Side-chain preferences of a helical minibinder against FlgN

A glycine, lacking any side chain, left a shallow spot among the leucines and valines of one helix in the bacterial flagellar protein FlgN. This spot belonged to the site covered by a three-helix, 71-residue minibinder.

Target sequence: MTSSDPASAELHELLSRELDLMDQLADVMQRKQRLLVASSTAGLAELSHQEEELAQRLARLERQRIALVARQHGLDPQDAARLSAAESSGDAQLDELAGGMRLRIDELQQLQDDNRVLTERLVEYGELVLRLVTQGEGQPGYNSHGRPAEGSRRELLNCRV

Starting binder: MKLTKKGREEALSKLKEQMEVLKEMGFSFDDDDDDDDDDDAERYEKLAKKYRKAHGKGTEKAIKYLKKLIR

In silico complex, binder last:
């Protein structure tokens, strides 16, 4: 199963733990995405807290992996951090694990990109409401400056329901 | 155009709800510079700036490191 080398087994275990954390992070980000799509704020802060905690746990495991690789190869930590999983070991079991991690990284990147857009929309909605309130107070001053008057008013804000 | 008094009150209520959402989403928004004299619009702009600067940074870093590991 594992190689007869105990050092390879230790690296395999750390990468397996990272893979498990990546699955947990993806689950949290998927739940966060569903709330954002539904325009629901209930529980959003809790999911954001869990996301940050999982990201921190991944960073701690990555530091442990770098220290392990540095010890195994006689490298300082900066050089060990440059090695990929494949460069750290030629073990075929690590190739399968790396493949699984690559798929999860692609999913995490897509989730991060999607959630960034959705969350920016939440912030932009608040900025639209802010502009609406400012138009209601009369903004002739910044129009007299002339620079971004129409851009600041946005046509959507001028079309009231 | 201009909001009615009722429309202004509704917009301000929605802005306050958004501020609570931003506060719920960000632990690093401790509002160390919070000024009780700020109106709701100024408070929202401050929260939005802090949110954009800080949100998702840990996750971005984690993904970046994992990409290097698997390259």
């Amino acid at each position: 199963m594992t190689s007869s080398d105990p050092a390879s087994a230790e690296l395999h275990e750390l990468l397996s733990r990272e893979l498990d954390l990546m699955d947990q992070l993806a689950d949290v980000m998927q739940r966060k995405q569903r709330l954002l799509v539904a325009s629901s704020t209930a529980g959003l802060a809790e999911l954001s807290h869990q996301e940050e905690e999982l990201a921190q746990r991944l960073a701690r495991l990555e530091r442990q992996r770098i220290a392990l690789v540095a010890r195994q190869h006689g490298l300082d930590p900066q050089d060990a951090a440059r090695l990929s999983a494949a460069e750290s070991s030629g073990d075929a079991q690590l190739d399968e694990l790396a493949g699984g991690m690559r798929l999860r990284i692609d999913e995490l990147q897509q989730l991060q990109d999607d959630n960034r857009v959705l969350t920016e929309r939440l912030v932009e909605y608040g900025e639209l409401v802010l502009r609406l309130v400012t138009q209601g107070e009369g903004q002739p001053g910044y129009n007299s400056h002339g620079r971004p008057a129409e851009g600041s008013r946005r046509e959507l804000l001028n079309c009231r329901v | 155009m201009k909001l009615t008094k009722k429309g202004r009150e509704e917009a301000l209520s929605k802005l306050k709800e958004q501020m609570e959402v931003l506060k719920e989403m960000g632990f690093s928004f401790d509002d160390d510079d919070d000024d009780d004299d700020d109106d709701d619009a100024e408070r929202y702009e401050k929260l939005a700036k802090k949110y954009r600067k800080a949100h998702g940074k840990g996750t971005e870093k984690a993904i970046k490191y994992l990409k290097k590991l698997i390259r």

All structures and changes in binding described here were computed, not measured. The binder's first two helices lay around target Gly126, while its third ran from target Met29 toward Ile105. Each step mutated the incumbent, the best binder so far, and was compared with it.

Carrying Leu3→Phe/Glu24→Asp/Glu45→Asp/Gly56→Gln, the binder was predicted to attach far less firmly. Binder Glu24 had rested on target Ala45, and the Gly56 backbone had hydrogen-bonded to target Gln112. The variant could not be placed reliably, so the cause remained unclear.

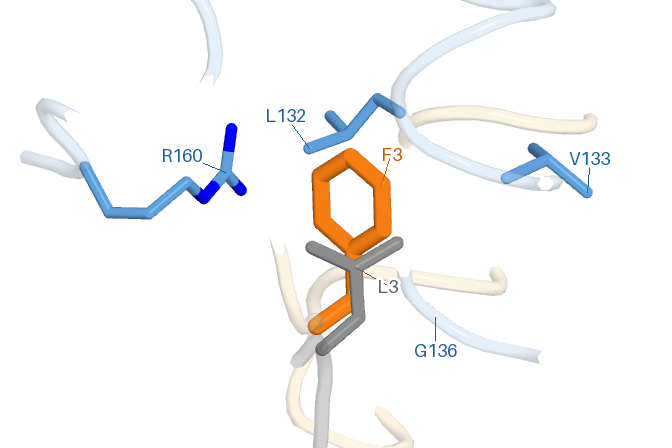
Leu3→Phe laid onto the earlier pose near target Leu132, Val133, Gly136 and Arg160, with the old side chain gray, the new one orange and the target blue. Only one of the repeated predictions is pictured each time, with dashes for its possible hydrogen bonds; the text goes by what most predictions agree on, which may be fewer bonds.

Tyr51→Phe seemed highly favorable to predicted binding and was carried forward. The ring, on the second helix, kept its contact with target Thr119 and added Val123. Removing the hydroxyl probably suited this largely nonpolar patch, where a polar group could lose water without finding a partner.

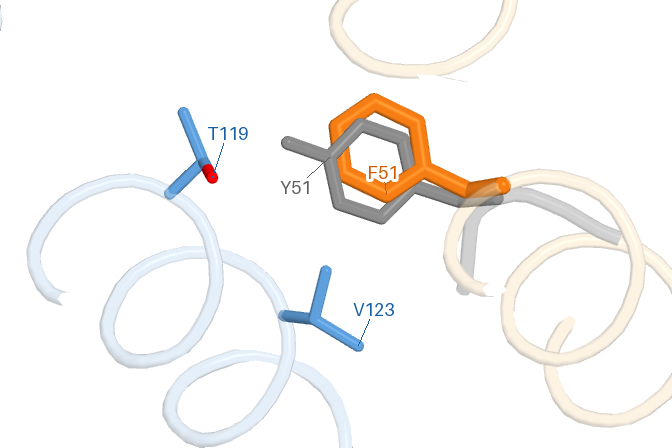
Tyr51→Phe beside target Thr119 and Val123.

Leu15→Met/Thr59→Ser/Leu66→Lys/Lys68→Arg was expected to come out far behind the incumbent. Binder Ser59 kept a hydrogen bond to target Glu51 but lost Met29 and Gln112. Binder Lys66 formed salt bridges with target Glu18 and Glu62, yet brought charge against nonpolar Met22 and Ile105 and close to Arg65. Either change might have contributed.

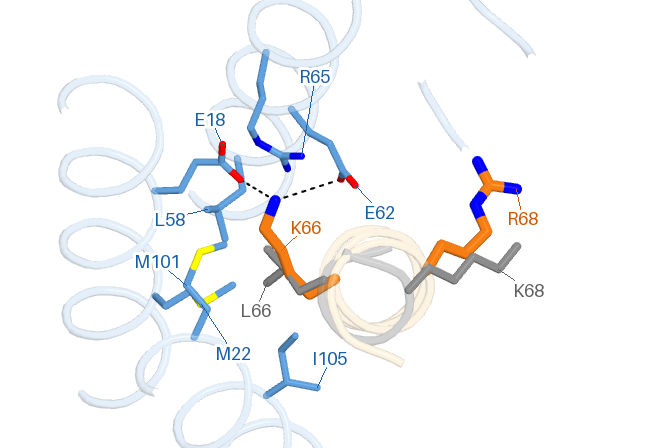
Leu66→Lys/Lys68→Arg with target Glu18, Met22, Glu62, Arg65 and Ile105.

With Met25→Asp, the modelled binder attached less firmly. The first-helix methionine had lain against target Leu44, Ala45 and Leu122, whereas aspartate only hydrogen-bonded to Ser48. A short, charged side chain was presumably a poor exchange for that hydrophobic cover.

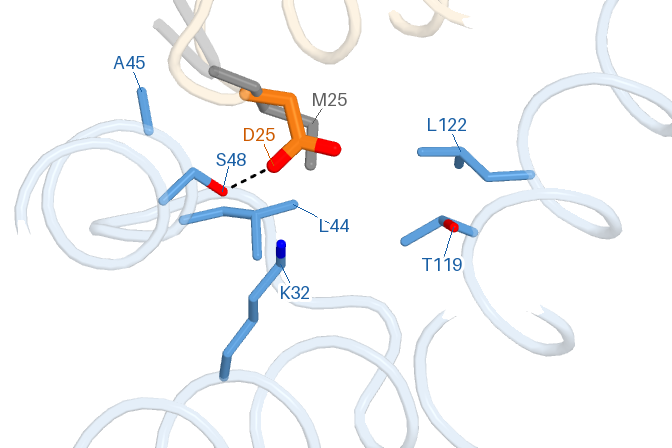
Met25→Asp among target Leu44, Ala45, Ser48 and Leu122.

Ala62→Leu appeared inconsequential for predicted binding and was not adopted at this step. On the third helix, leucine extended the alanine's contact with target Leu58 to Ala55 and Ala59, without evident benefit.

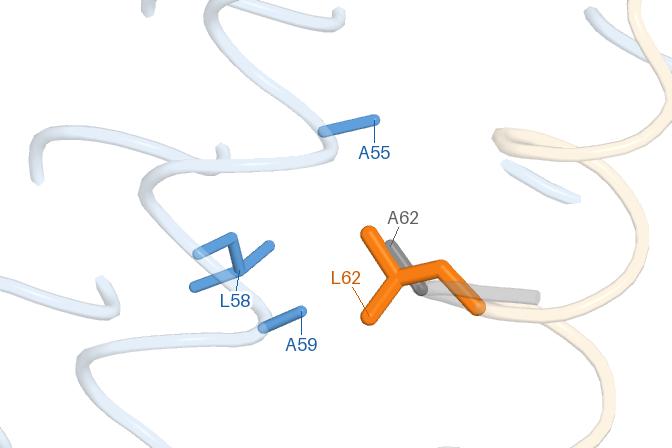
Ala62→Leu facing target Ala55, Leu58 and Ala59.

Leu12→Phe/Met25→Tyr/Asp40→Gln/Lys67→Glu was predicted to fall far behind the incumbent. Binder Tyr25 reached more widely, to target Lys32, Leu36 and Thr119, but left Ala45. Binder Phe12 loosened from target Val133, and Glu67 lost the lysine's hydrogen bond to target Gln109. No single cause was isolated.

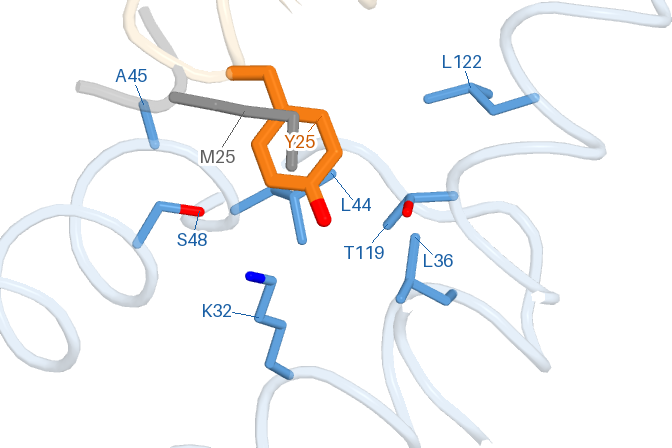
Met25→Tyr among target Lys32, Leu36, Leu44, Ala45 and Thr119.

Carrying Gln18→Ile/Ala62→Leu/Leu69→Asp/Ile70→Trp, the binder was predicted to attach more firmly, and it became the incumbent. Binder Ile18 traded a hydrogen bond to the target Leu122 backbone for packing on Tyr125 and Gly126. Binder Trp70 kept the isoleucine's contacts with target Met101 and Ile105, hydrogen-bonded to Glu62, and took over Leu15 and Arg65 from binder Leu69. The large ring may thus have compensated for Asp69, which sat near the like charge of target Glu62. Leu62 had been neutral alone, and the other contributions could not be separated.

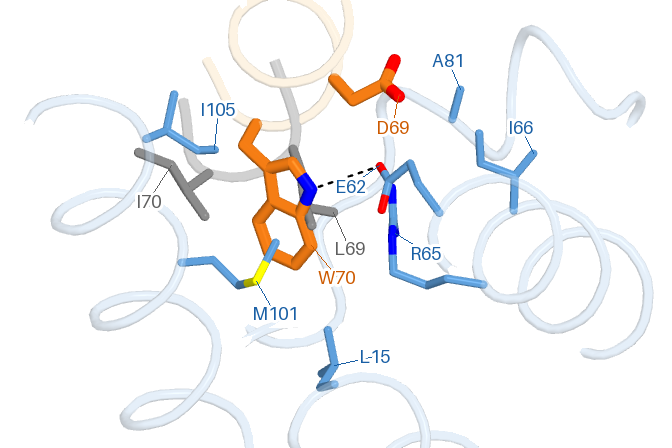
Ile70→Trp/Leu69→Asp with target Leu15, Glu62, Arg65, Ala81, Met101 and Ile105.

Ala11→Val/Leu15→Ile/Glu42→Lys/Lys67→His seemed unfavorable to computed binding. Binder Val11 and Ile15 both packed against target Val129, and His67 added target Asp106. However, binder Lys14 left target Tyr125 and Ile18 left Gly126, so the branched residues may have shifted contacts along the first helix rather than strengthening them.

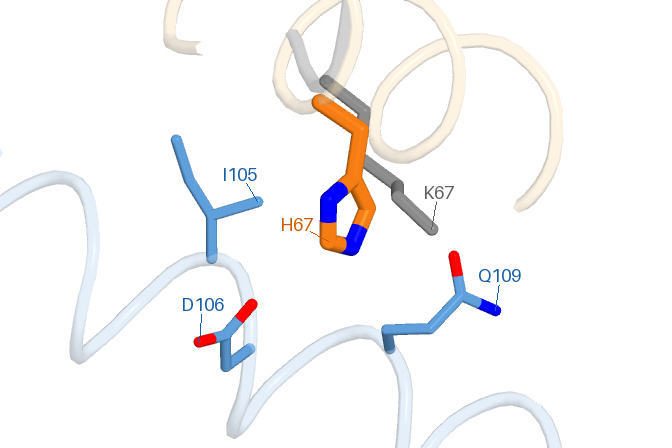
Lys67→His beside target Ile105, Asp106 and Gln109.

Glu17→Leu/Ala48→Met/Leu62→Gln/Asp69→Glu was expected to finish far behind the incumbent. Binder Leu17 could not keep the hydrogen bond to target Thr41, Gln62 retained only target Ala59, and Glu69 merely grazed target Ala81. The binder's loop also lost hydrogen bonds to target Lys32 and Gln112. Together these losses perhaps outweighed the new contact of Met48 with target Val123.

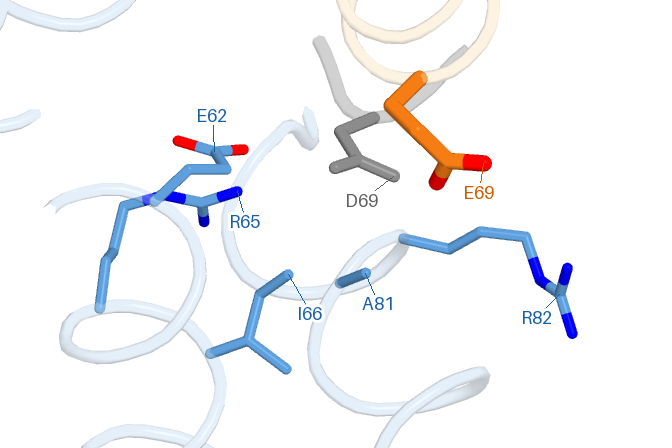
Asp69→Glu near target Glu62, Arg65, Ala81 and Arg82.

With Arg71→Leu, the binder was predicted to attach about as firmly as before. The terminal residue exchanged a like-charge approach to target Arg82 for packing on Arg102 and Ile105. A chain end may be too mobile to profit from such a change.

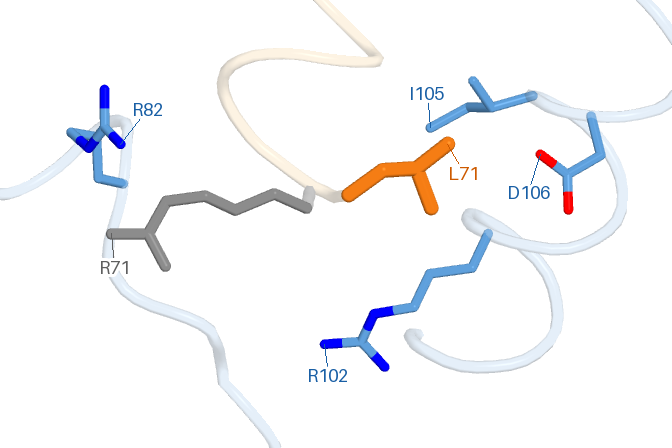
Arg71→Leu near target Arg82, Arg102 and Ile105.

Leu15→Ile/Glu17→Leu/Arg52→Ala/Trp70→Met appeared highly unfavorable to modelled binding. The pose shifted, and binder Ala52 gave up the salt bridges to target Glu120 and Glu127. Binder Met70 lost target Leu15, Glu62 and Arg65, while Leu17 again forfeited the bond to target Thr41. Any of these losses could have mattered.

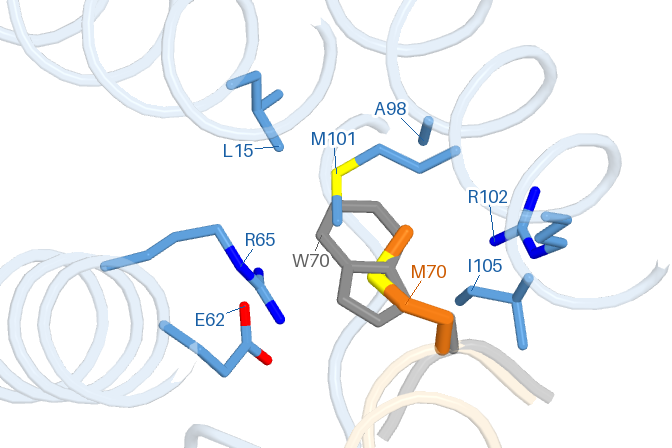
Trp70→Met among target Leu15, Glu62, Arg65, Met101 and Ile105.

Thr59→Pro was predicted to come out far behind the incumbent. Near the start of the third helix, threonine had touched target Met29, Glu51 and Gln112, hydrogen-bonding to Glu51. Proline only packed on Glu51, and the bond from binder Gly56 to target Gln112 disappeared. Its rigid ring and missing amide hydrogen probably disturbed the junction of loop and helix.

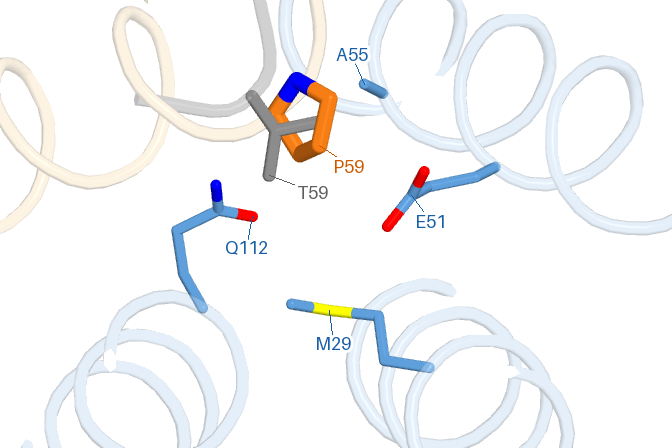
Thr59→Pro beside target Met29, Glu51 and Gln112.

Carrying Glu24→Val/Tyr44→Phe/Ala54→Gly/Trp70→Tyr, the binder was expected to attach far less firmly. Binder Val24 lost a backbone hydrogen bond to target His49, and Phe44 lost target Leu130 and the bond to the Val123 backbone. Binder Tyr70 preserved most of the tryptophan's contacts. Gly54 made no steady contact but might have loosened the second helix, beyond which binder His55 lost its bond to target Lys32.

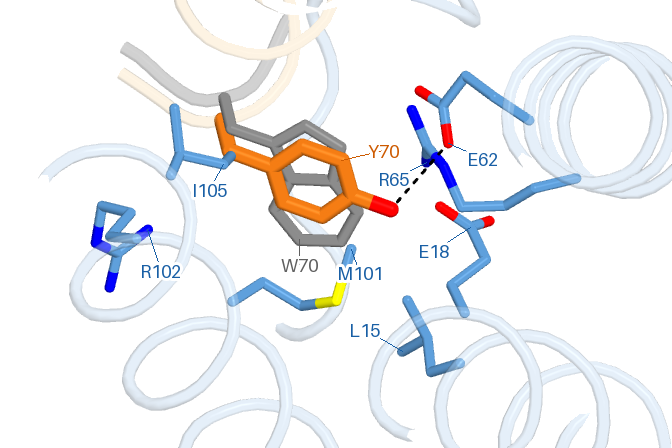
Trp70→Tyr among target Leu15, Glu62, Arg65, Met101 and Ile105.

Lys67→Ser seemed to matter little for predicted binding. Serine scarcely reached target Ile105 and Gln109, against which the lysine had rested, suggesting that this third-helix contact was dispensable.

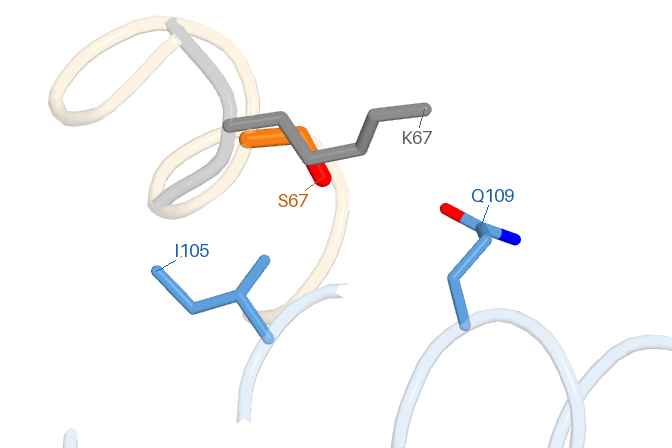
Lys67→Ser beside target Ile105 and Gln109.

Phe51→Tyr was computed to fall far behind the incumbent, mirroring the earlier exchange. Both rings touched target Thr119 and Val123, so the list of neighbours did not explain the difference. The likeliest liability was again a hydroxyl without a partner.

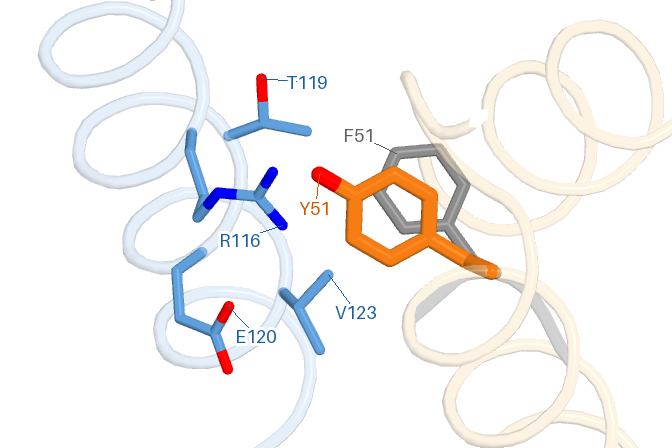
Phe51→Tyr with target Arg116, Thr119, Glu120 and Val123.

With Arg8→Phe/Lys14→Phe/Arg52→Ser/Lys68→Gln, the modelled binder attached less firmly. Binder Phe8 packed on target Val133 and Pro140, and Gln68 removed a like charge near target Arg82, but Phe14 lost target Val129. Binder Ser52 abandoned the salt bridges and the pose shifted, as it had with Ala52. The recurrence suggested that the arginine helped position the binder, although it was never replaced alone.

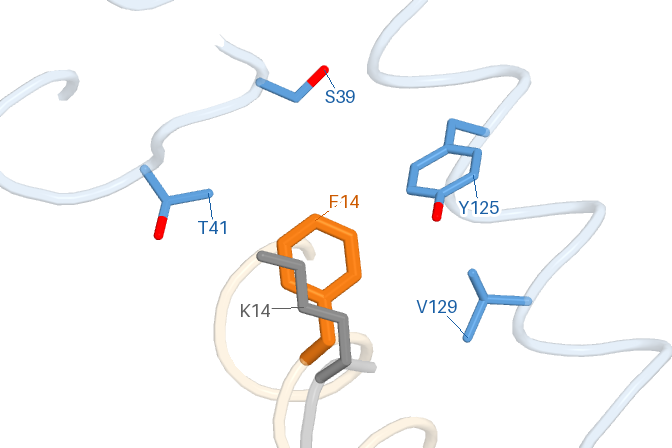
Lys14→Phe near target Ser39, Thr41, Tyr125 and Val129.

Ser13→Asp/Leu15→Val/Tyr44→Phe/Thr59→Val appeared inconsequential for predicted binding. Binder Phe44 and Val59 lost their hydrogen bonds but kept most of their packing, while Val15 gained target Gly126 and Val129 as Ile18 withdrew. Neither hydroxyl therefore seemed essential, at least in this combination.

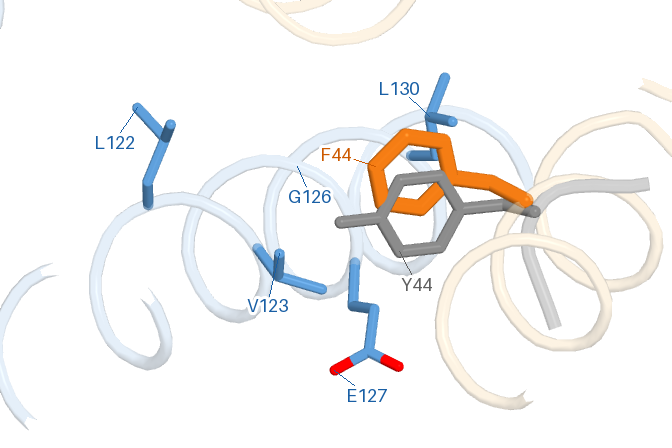
Tyr44→Phe against target Val123, Gly126, Glu127 and Leu130.

Leu3→His/Leu12→Phe/Ala48→Ile/Leu62→Met was expected to come out level with the incumbent. Binder Phe12 stayed on target Val133, and Met62 kept target Ala55 and Leu58. Binder Ile48 reached target Glu127, while the neighbouring Tyr44 lost target Gly126 and its hydrogen bond. Gains and losses may have cancelled.

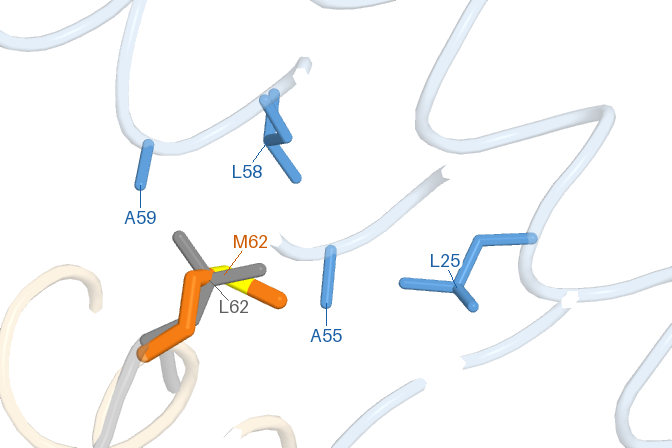
Leu62→Met near target Leu25, Ala55, Leu58 and Ala59.

The best design overall carried Gln18→Ile/Tyr51→Phe/Ala62→Leu/Leu69→Asp/Ile70→Trp. It was predicted to bind far better than the starting design, with a confidently modelled interface.

Final binder: MKLTKKGREEALSKLKEIMEVLKEMGFSFDDDDDDDDDDDAERYEKLAKKFRKAHGKGTEKLIKYLKKDWR

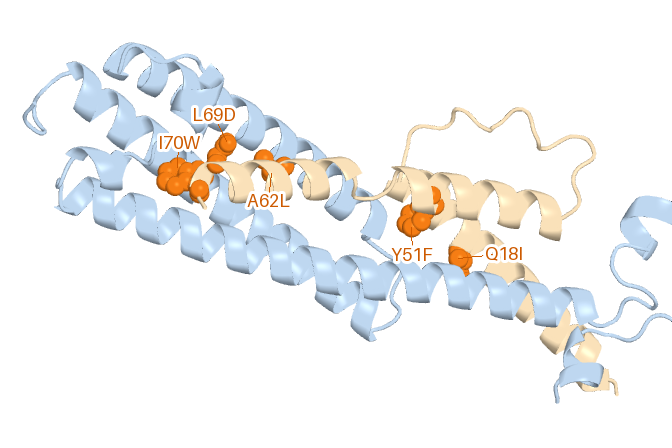
The final complex, with the target pale blue, the binder pale orange and side chains differing from the start as orange spheres.

The predictions most clearly favored phenylalanine over tyrosine at binder position 51, against target Thr119 and Val123. They also favored methionine at 25, over target Leu44 and Ala45, and threonine at 59, near target Glu51 and Gln112, where valine seemed tolerable. Evidence from combined mutations supported, less securely, a nonpolar residue at binder position 18 beside target Tyr125 and Gly126, leucine at 66 against target Ile105, and tryptophan at 70 between target Leu15 and Met101. It likewise supported binder Arg52 bridging target Glu120 and Glu127, and binder Glu17 bonding to target Thr41.

Binder positions 62, 67 and 71 allowed some freedom, and extra contact alone was no assurance of better predicted binding. The changes to avoid were a ring hydroxyl at 51, aspartate at 25, proline at 59 and, more tentatively, anything that broke the loop's hydrogen bonds to target Lys32 and Gln112.